User: The target is a betaproteobacterial Cu-Zn superoxide dismutase.

Target sequence: MPYRFLILAASAAALTACSTPEPQPAQAIARLQATSGSKVSGDVKFTQKTGQQVVINAVIHGLKPNSEHGFHIHDKGDCGDNGNAAAGHFNPSGNPHGKYDSTQHHMGDLPSLKADSNGVATVNVQSADITLLAGPGNVIGRAVIVHAQPDDYTTQPTGNAGARIACAVISRD

Starting minibinder: QTLADFYRDPDIDALRDYFRANGFPDFPIGDATDYFKYYYRRNPDGTFEDFFRWFREEARRNGDPYFQ

Modelled complex:
Amino acid sequence: MPYRFLILAASAAALTACSTPEPQPAQAIARLQATSGSKVSGDVKFTQKTGQQVVINAVIHGLKPNSEHGFHIHDKGDCGDNGNAAAGHFNPSGNPHGKYDSTQHHMGDLPSLKADSNGVATVNVQSADITLLAGPGNVIGRAVIVHAQPDDYTTQPTGNAGARIACAVISRD
Amino acid sequence: QTLADFYRDPDIDALRDYFRANGFPDFPIGDATDYFKYYYRRNPDGTFEDFFRWFREEARRNGDPYFQ
């Protein structure tokens, strides 16, 4: 009787390097529409990598040259009634109104817009307050509003920023 | 009716009607909701009468354009 050796072919499982997709950052956009008879337009972009702060980028046109404007996230994603349907500032923490980088401010308080000589304002900031993820600071489905007057950073509750001249719902992009 | 009733479940149309009835028919409801929530957080036992007494003074002192 000839014994044949069973050759156990150890199948080396080829580690197929499946490239895992790099996690996509959360992205949202608010495409401003003019309200109250203004000509204000622009896009407000929100980007957030997991575990990081939200980056806010905006270029806003049609502002009065060399002017300053209140700029806030409002509680409701409804731009009806010239942005009045958006209600008040997004403020889940109940803080008083303040400068966006102060110890006390609304979560929706953003840097004021400063228009250049061409009526263009640019924003590039990080926010520790808001998120595009689940939680009380989630701004998806809320609104961004541009105001007619400067935010004075101290007057409660509004910063005395006046009429709403542009509004956009913050939508996941 | 108290401010507490509106704090739990704000009715925007009811708040607008209350502003109209108290002499502010054209006050922007968006800003009204800010004033209302600001007052209630600091005065949880306040009535609507207490709110409007405070609001008249505060909005005028702020120089709100409605009072110009």
């Amino acid at each position: 009787m000839p014994y044949r050796f069973l050759i156990l072919a150890a199948s080396a499982a080829a580690l197929t390097a499946c490239s895992t997709p790099e996690p996509q950052p959360a992205q949202a956009i608010a495409r401003l529409q003019a309200t109250s008879g203004s000509k204000v337009s622009g896009d407000v972009k929100f980007t957030q990598k997991t575990g990081q702060q939200v980056v806010i980028n905006a270029v806003i046109h049609g502002l009065k040259p060399n002017s300053e404007h209140g700029f806030h996230i409002h509680d409701k994603g409804d731009c009806g009634d010239n942005g009045n349907a958006a209600a008040g500032h997004f403020n889940p923490s109940g803080n008083p109104h303040g400068k966006y980088d102060s110890t006390q401010h609304h979560m929706g308080d953003l840097p004021s817009l400063k228009a250049d000589s061409n009526g263009v304002a640019t924003v590039n900031v990080q926010s520790a307050d808001i998120t595009l993820l689940a939680g009380p600071g989630n701004v998806i489905g809320r609104a961004v509003i541009v105001h007619a007057q400067p935010d004075d950073y101290t007057t409660q509750p509004t910063g005395n920023a006046g009429a709403r001249i542009a509004c956009a719902v913050i939508s996941r992009d | 009716q108290t401010l507490a009733d509106f704090y739990r479940d704000p009715d925007i149309d009811a708040l607008r009607d209350y502003f109209r009835a108290n002499g502010f028919p054209d006050f922007p409801i968006g800003d009204a909701t800010d004033y209302f929530k600001y007052y209630y957080r600091r005065n949880p036992d306040g009535t609507f009468e207490d709110f409007f007494r405070w609001f008249r003074e505060e909005a005028r002192r702020n120089g709100d354009p409605y009072f110009q």

All structures and binding effects here are computed predictions, not measurements.

The first mutant combines P28L and Y38N. Binder Pro28 grazes target Asn84, and Tyr38 rests against target Gln156 and Pro157. Does it hold on more tightly?

Model: Seemingly not; its predicted grip loosens greatly. No reliable bound arrangement emerges, and neither substitution can be blamed alone.

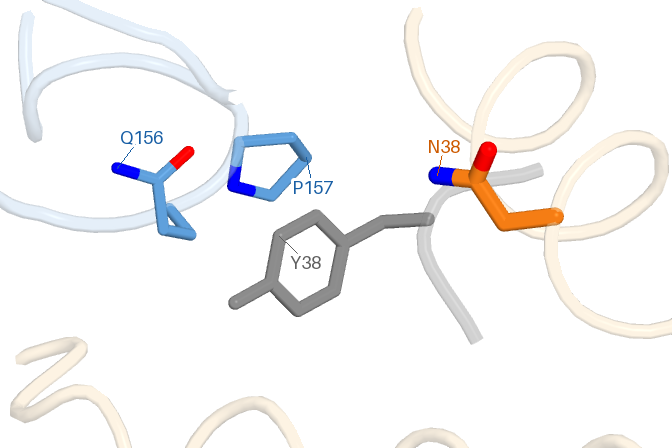
Y38N beside target Gln156 and Pro157, with the old side chain gray, the new one orange and target residues blue. Each close-up shows one of several predicted models, with close polar atoms joined by dashes; the discussion ignores those that don't recur across predictions.

User: Binder Ile12 has no steady contact, while Thr33 touches target Ala87 and hydrogen-bonds to the Gly88 backbone. Does I12L with T33V improve recognition?

Model: Yes, predicted recognition improves, making this the baseline. Leu12 reaches target Ala85, and Val33 keeps the Ala87 contact without the hydrogen bond. Nonpolar side chains probably suit these alanines, though either substitution could be responsible.

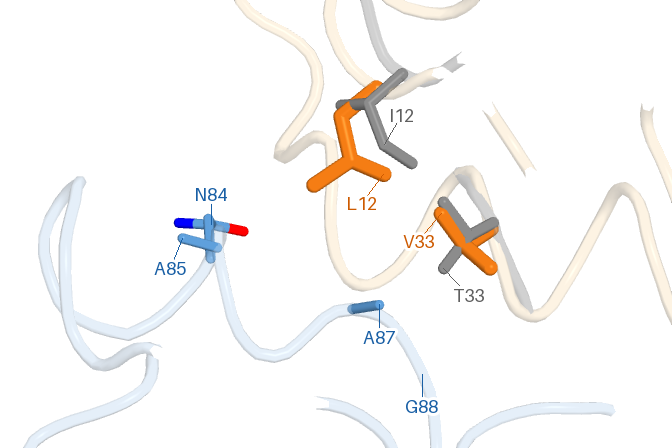
T33V and I12L near target Ala85, Ala87 and Gly88.

User: Binder Pro10 skims target Lys76, Tyr38 meets target Gln156 and Pro157, and Arg41 hydrogen-bonds to the target's Gly94 backbone. Your verdict on P10L, Y38E and R41Q together: tighter, looser or the same?

Model: Tighter, as modelled, and all three carry forward. Leu10 lies against target Lys76 and Ala87, Glu38 retains target Pro157, and Gln41 bonds to the target's Asn91 backbone. Binder Tyr7 also engages target Asp75 and Lys76. These gains may outweigh the losses, including binder Asp31's salt bridge to target Arg164.

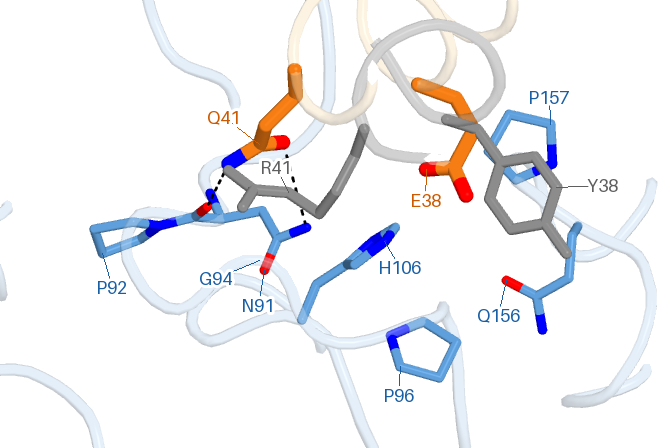
Y38E and R41Q near target Asn91, Gly94 and Pro157.

User: Binder Asn62 touches target Thr155 and bonds to the Gln156 backbone. Would N62Y bind any differently from the baseline?

Model: No, essentially no differently in the prediction, so Asn62 stays. Tyrosine leans on both residues, perhaps offsetting the lost hydrogen bond.

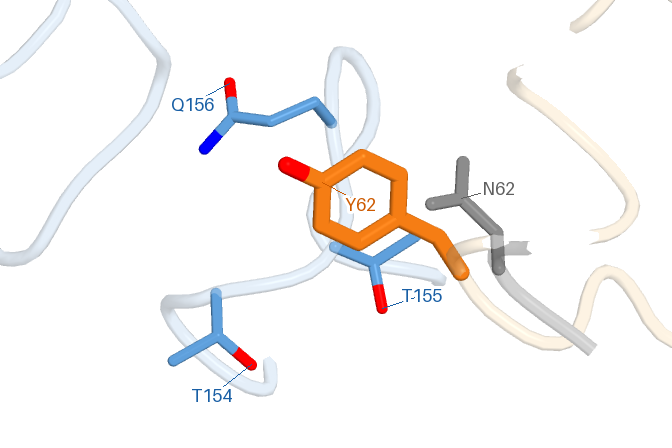
N62Y beside target Thr155 and Gln156.

User: Binder Lys37, on helix 3, salt-bridges to target Asp75, touches Gly88 and bonds to the His89 backbone. Does the K37S mutant hold on more tightly?

Model: Seemingly yes; predicted binding strengthens, and Ser37 joins the baseline. It nestles against target Ala87 and Gly88, bonding to the latter's backbone, while binder Glu38 gains hydrogen bonds to target Asn91 and His106. The smaller residue may let the helix seat better.

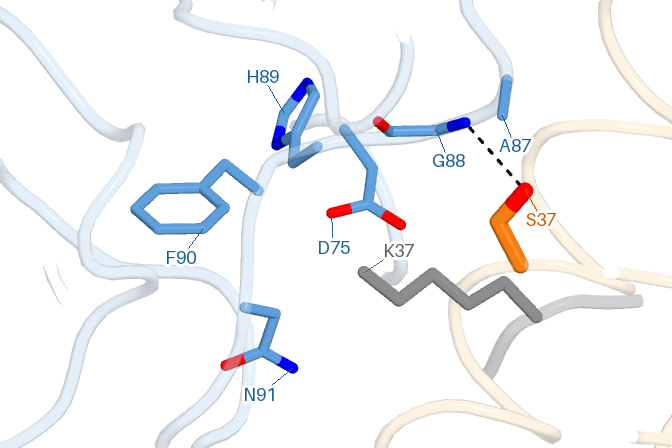
K37S near target Asp75, Ala87, Gly88 and His89.

User: Binder Glu38 now holds target Asn91, His106 and Pro157, while Glu58 only brushes target Gln156. Does E38R with E58D improve recognition?

Model: No, computed recognition worsens sharply. Arg38 contacts target Gln156 and Pro157, and Asp58 has no steady partner. Losing glutamate's two hydrogen bonds is a plausible cause, though not an isolated one.

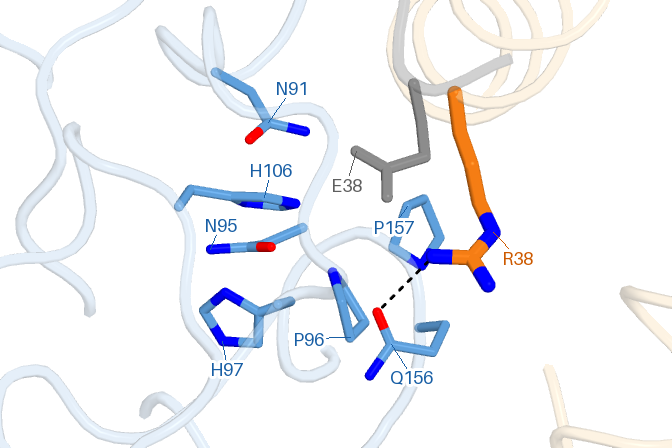
E38R near target Asn91, His106, Gln156 and Pro157.

User: Binder Tyr7, on helix 1, hydrogen-bonds to target Asp75 and lies against it, Lys76 and Ala87. Is Y7K tighter, looser or the same?

Model: Far looser, by prediction. Lys7 makes no lasting contact, even with the target's acidic Asp75. Positive charge apparently cannot replace tyrosine's ring and hydroxyl.

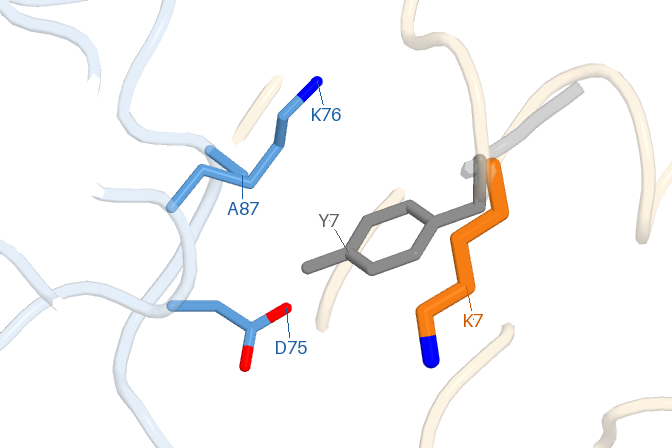
Y7K beside target Asp75, Lys76 and Ala87.

User: Binder Tyr7 and the loop residue Leu10 both touch target Lys76 and Ala87. Would Y7E with L10E bind differently?

Model: Yes, much more weakly in the model. Both glutamates salt-bridge to target Lys76, but Glu7 sits near target Asp75 and Glu10 near target Asp78. Repulsion and lost nonpolar contact probably outweigh the new bridges.

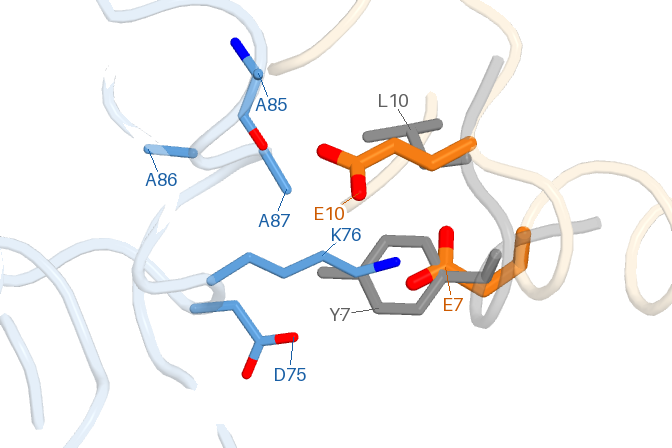
Y7E and L10E near target Asp75, Lys76 and Ala87.

User: Next come R8I, E38M and R42H together. Binder Arg8 grazes target Lys76, Glu38 bonds to target Asn91 and His106, and Arg42 contacts target Gly94 and Pro96. Does this mutant grip more tightly?

Model: Seemingly not; its predicted grip loosens. Ile8 makes a backbone hydrogen bond with target Lys76, Met38 touches target Gln156 and Pro157, and His42 touches only target Gly94. Hydrogen bonds lost at positions 38 and 42 may both matter.

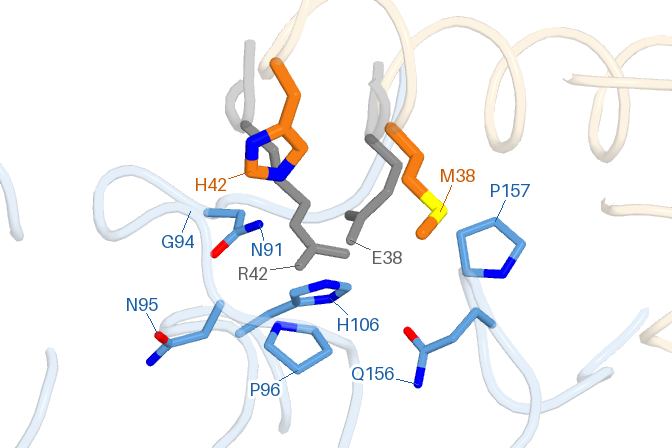
E38M and R42H near target Asn91, Gly94, Pro96 and His106.

User: Binder Tyr7 bonds to target Asp75, and Val33 sits on target Ala87. Does Y7F with V33F improve recognition?

Model: No, predicted recognition is far worse. With no dependable pose, contacts cannot distinguish the effect of the missing hydroxyl from that of extra bulk at position 33.

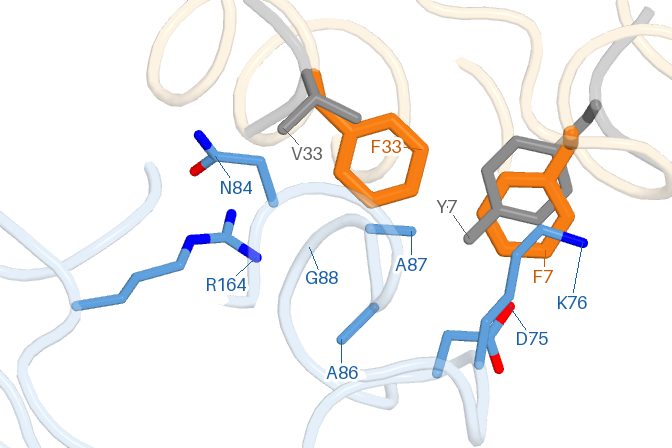
Y7F and V33F laid onto the baseline's pose, near target Asp75, Lys76 and Ala87.

User: Binder Leu10 covers target Lys76 and Ala87, and Glu38 links target Asn91 and His106. What is the verdict on L10P with E38D?

Model: Looser, as computed. Pro10 scarcely reaches target Lys76, while Asp38 keeps target His106 and Pro157 but misses Asn91. Shorter reach at either position could explain it.

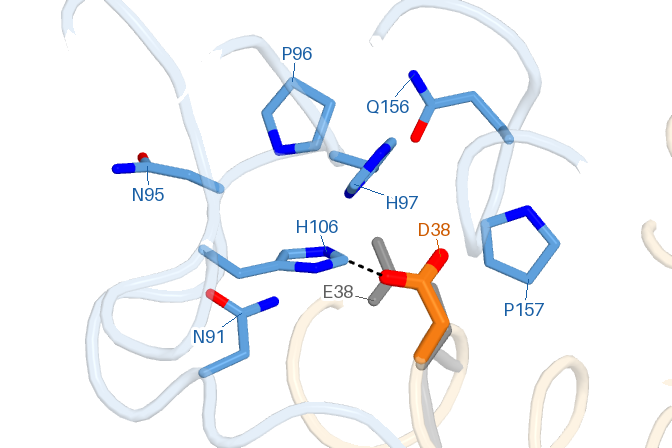
E38D near target Asn91, His106 and Pro157.

User: Binder Gln41 bonds to the target backbone at His89 and Asn91. Would Q41R change binding?

Model: No, predicted binding is essentially unchanged, so Gln41 stays. Arginine's salt bridge to target Asp75 may compensate for the lost backbone bonds.

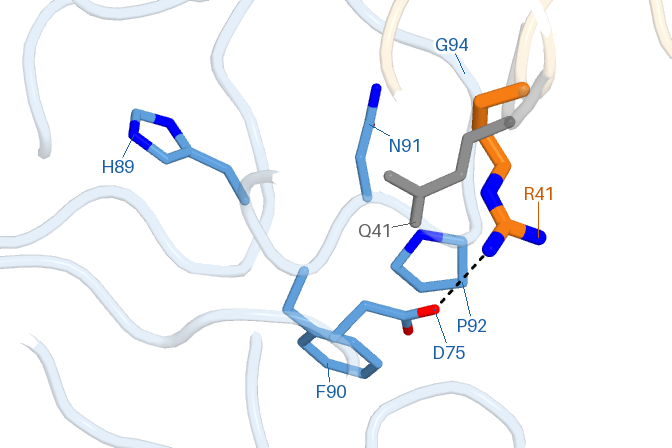
Q41R near target Asp75, His89 and Asn91.

User: Binder Leu10 rests on target Lys76 and Ala87. Does the L10Q mutant hold on more tightly?

Model: Seemingly not; its modelled grip loosens. Gln10 touches the same pair, but binder Glu38 loses its bond to target Asn91. A polar amide may suit alanine and lysine's hydrocarbon stem less well than leucine does.

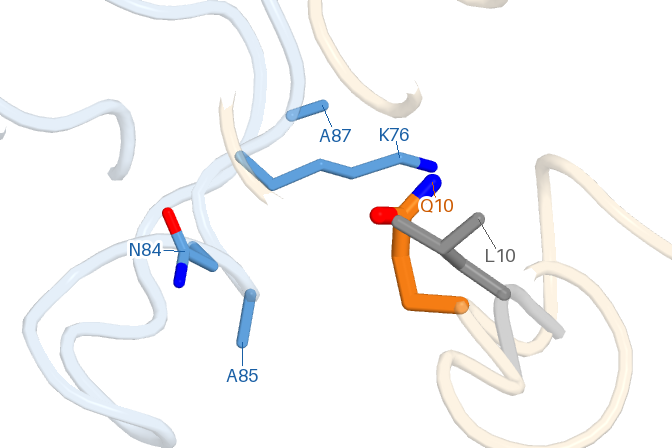
L10Q beside target Lys76 and Ala87.

User: Binder Glu38 bonds to target Asn91 and His106, and Asn62 to the target's Gln156 backbone. Does E38F with N62S improve recognition?

Model: No, recognition is predicted to worsen. Phe38 lies against target Asn95, Pro96 and Pro157, while Ser62 only skims target Thr155 and Gln156. The ring's contacts apparently fail to repay the hydrogen bonds lost at both positions.

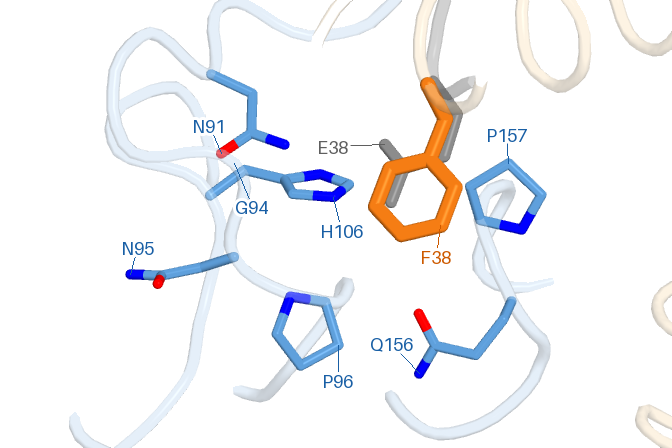
E38F near target Asn95, Pro96, His106 and Pro157.

User: Binder Leu12, on helix 2, touches target Asp81, Asn84 and Ala85. Is L12S tighter, looser or the same?

Model: Looser, in the prediction. Ser12 hydrogen-bonds to target Asp81 but gives up the broader packing, which probably matters more.

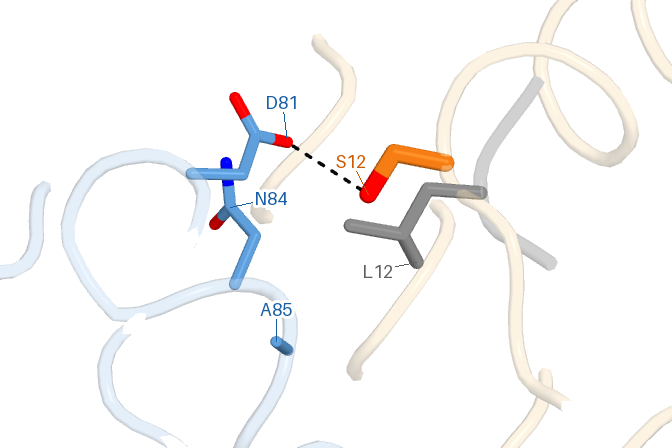
L12S beside target Asp81, Asn84 and Ala85.

User: Starting from those same leucine contacts, would L12M bind differently?

Model: No, about the same binding is expected, and Leu12 stays. Methionine touches all three target residues, suggesting that comparable nonpolar bulk suffices.

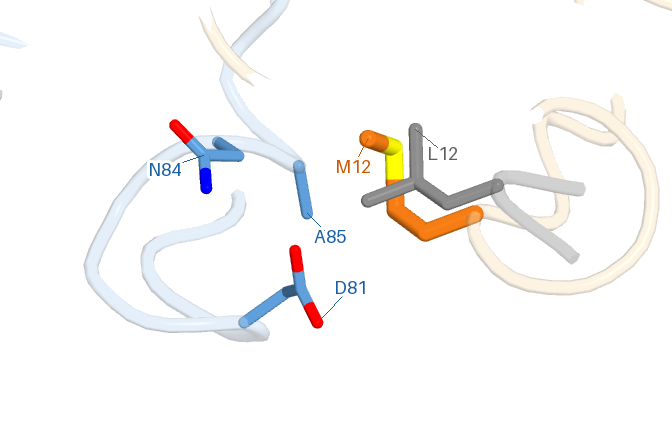
L12M beside target Asp81, Asn84 and Ala85.

User: Binder Val33 contacts only target Ala87. Does V33F alone hold on more tightly?

Model: Seemingly not; its predicted grip loosens greatly. Phe33 adds contacts with target Lys76 and Ala85, but binder Leu10, Leu12 and Ser37 each lose one. The ring probably crowds its neighbours, which could also account for the earlier result with Y7F.

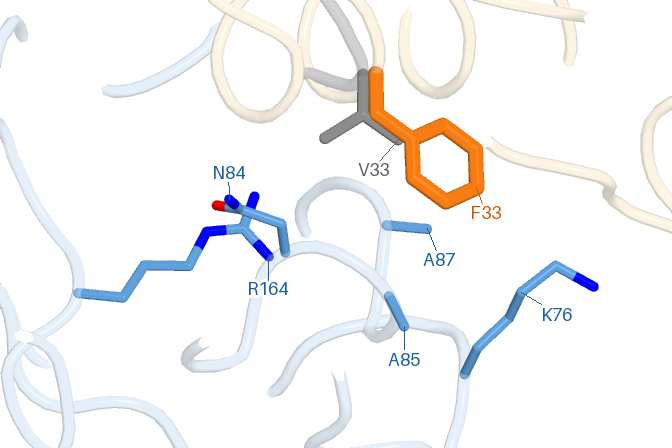
V33F near target Lys76, Ala85 and Ala87.

User: Which design comes out best, and what does this target want?

Model: The baseline carrying P10L, I12L, T33V, K37S, Y38E and R41Q is best, with a confidently modelled interface and far better predicted binding than the start.

Final sequence: QTLADFYRDLDLDALRDYFRANGFPDFPIGDAVDYFSEYYQRNPDGTFEDFFRWFREEARRNGDPYFQ

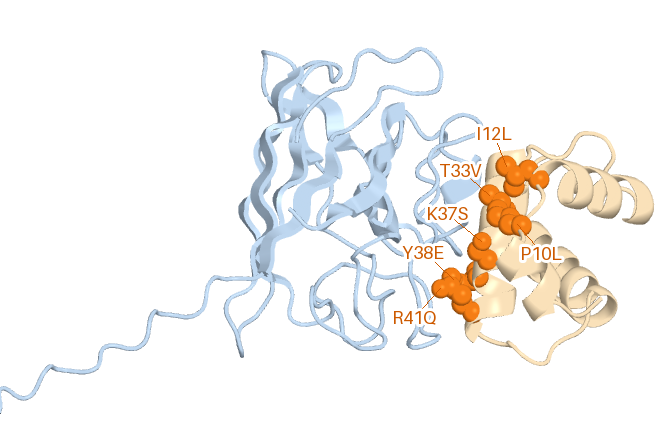
The final complex, with the target pale blue, the binder pale orange and the changed side chains as orange spheres.

The predictions favor hydrophobic cover around target Lys76, Ala85 and Ala87. On the binder, that means tyrosine at 7, which also bonds to target Asp75, leucine at 10, leucine or methionine at 12, and a compact valine at 33.

Further along helix 3, they favor polar side chains of suitable length: a small serine at 37, glutamine or arginine at 41, and glutamate at 38 to reach target Asn91 and His106, although position 38 never changes alone. Binder Arg16 and Asp34 add salt bridges to target Asp81 and Arg164, while binder Arg42 and Asn62 bond to the target's backbone.

The predictions argue against lysine at 7, paired acids at 7 and 10, polar replacements for the two leucines, and an aromatic ring at 33.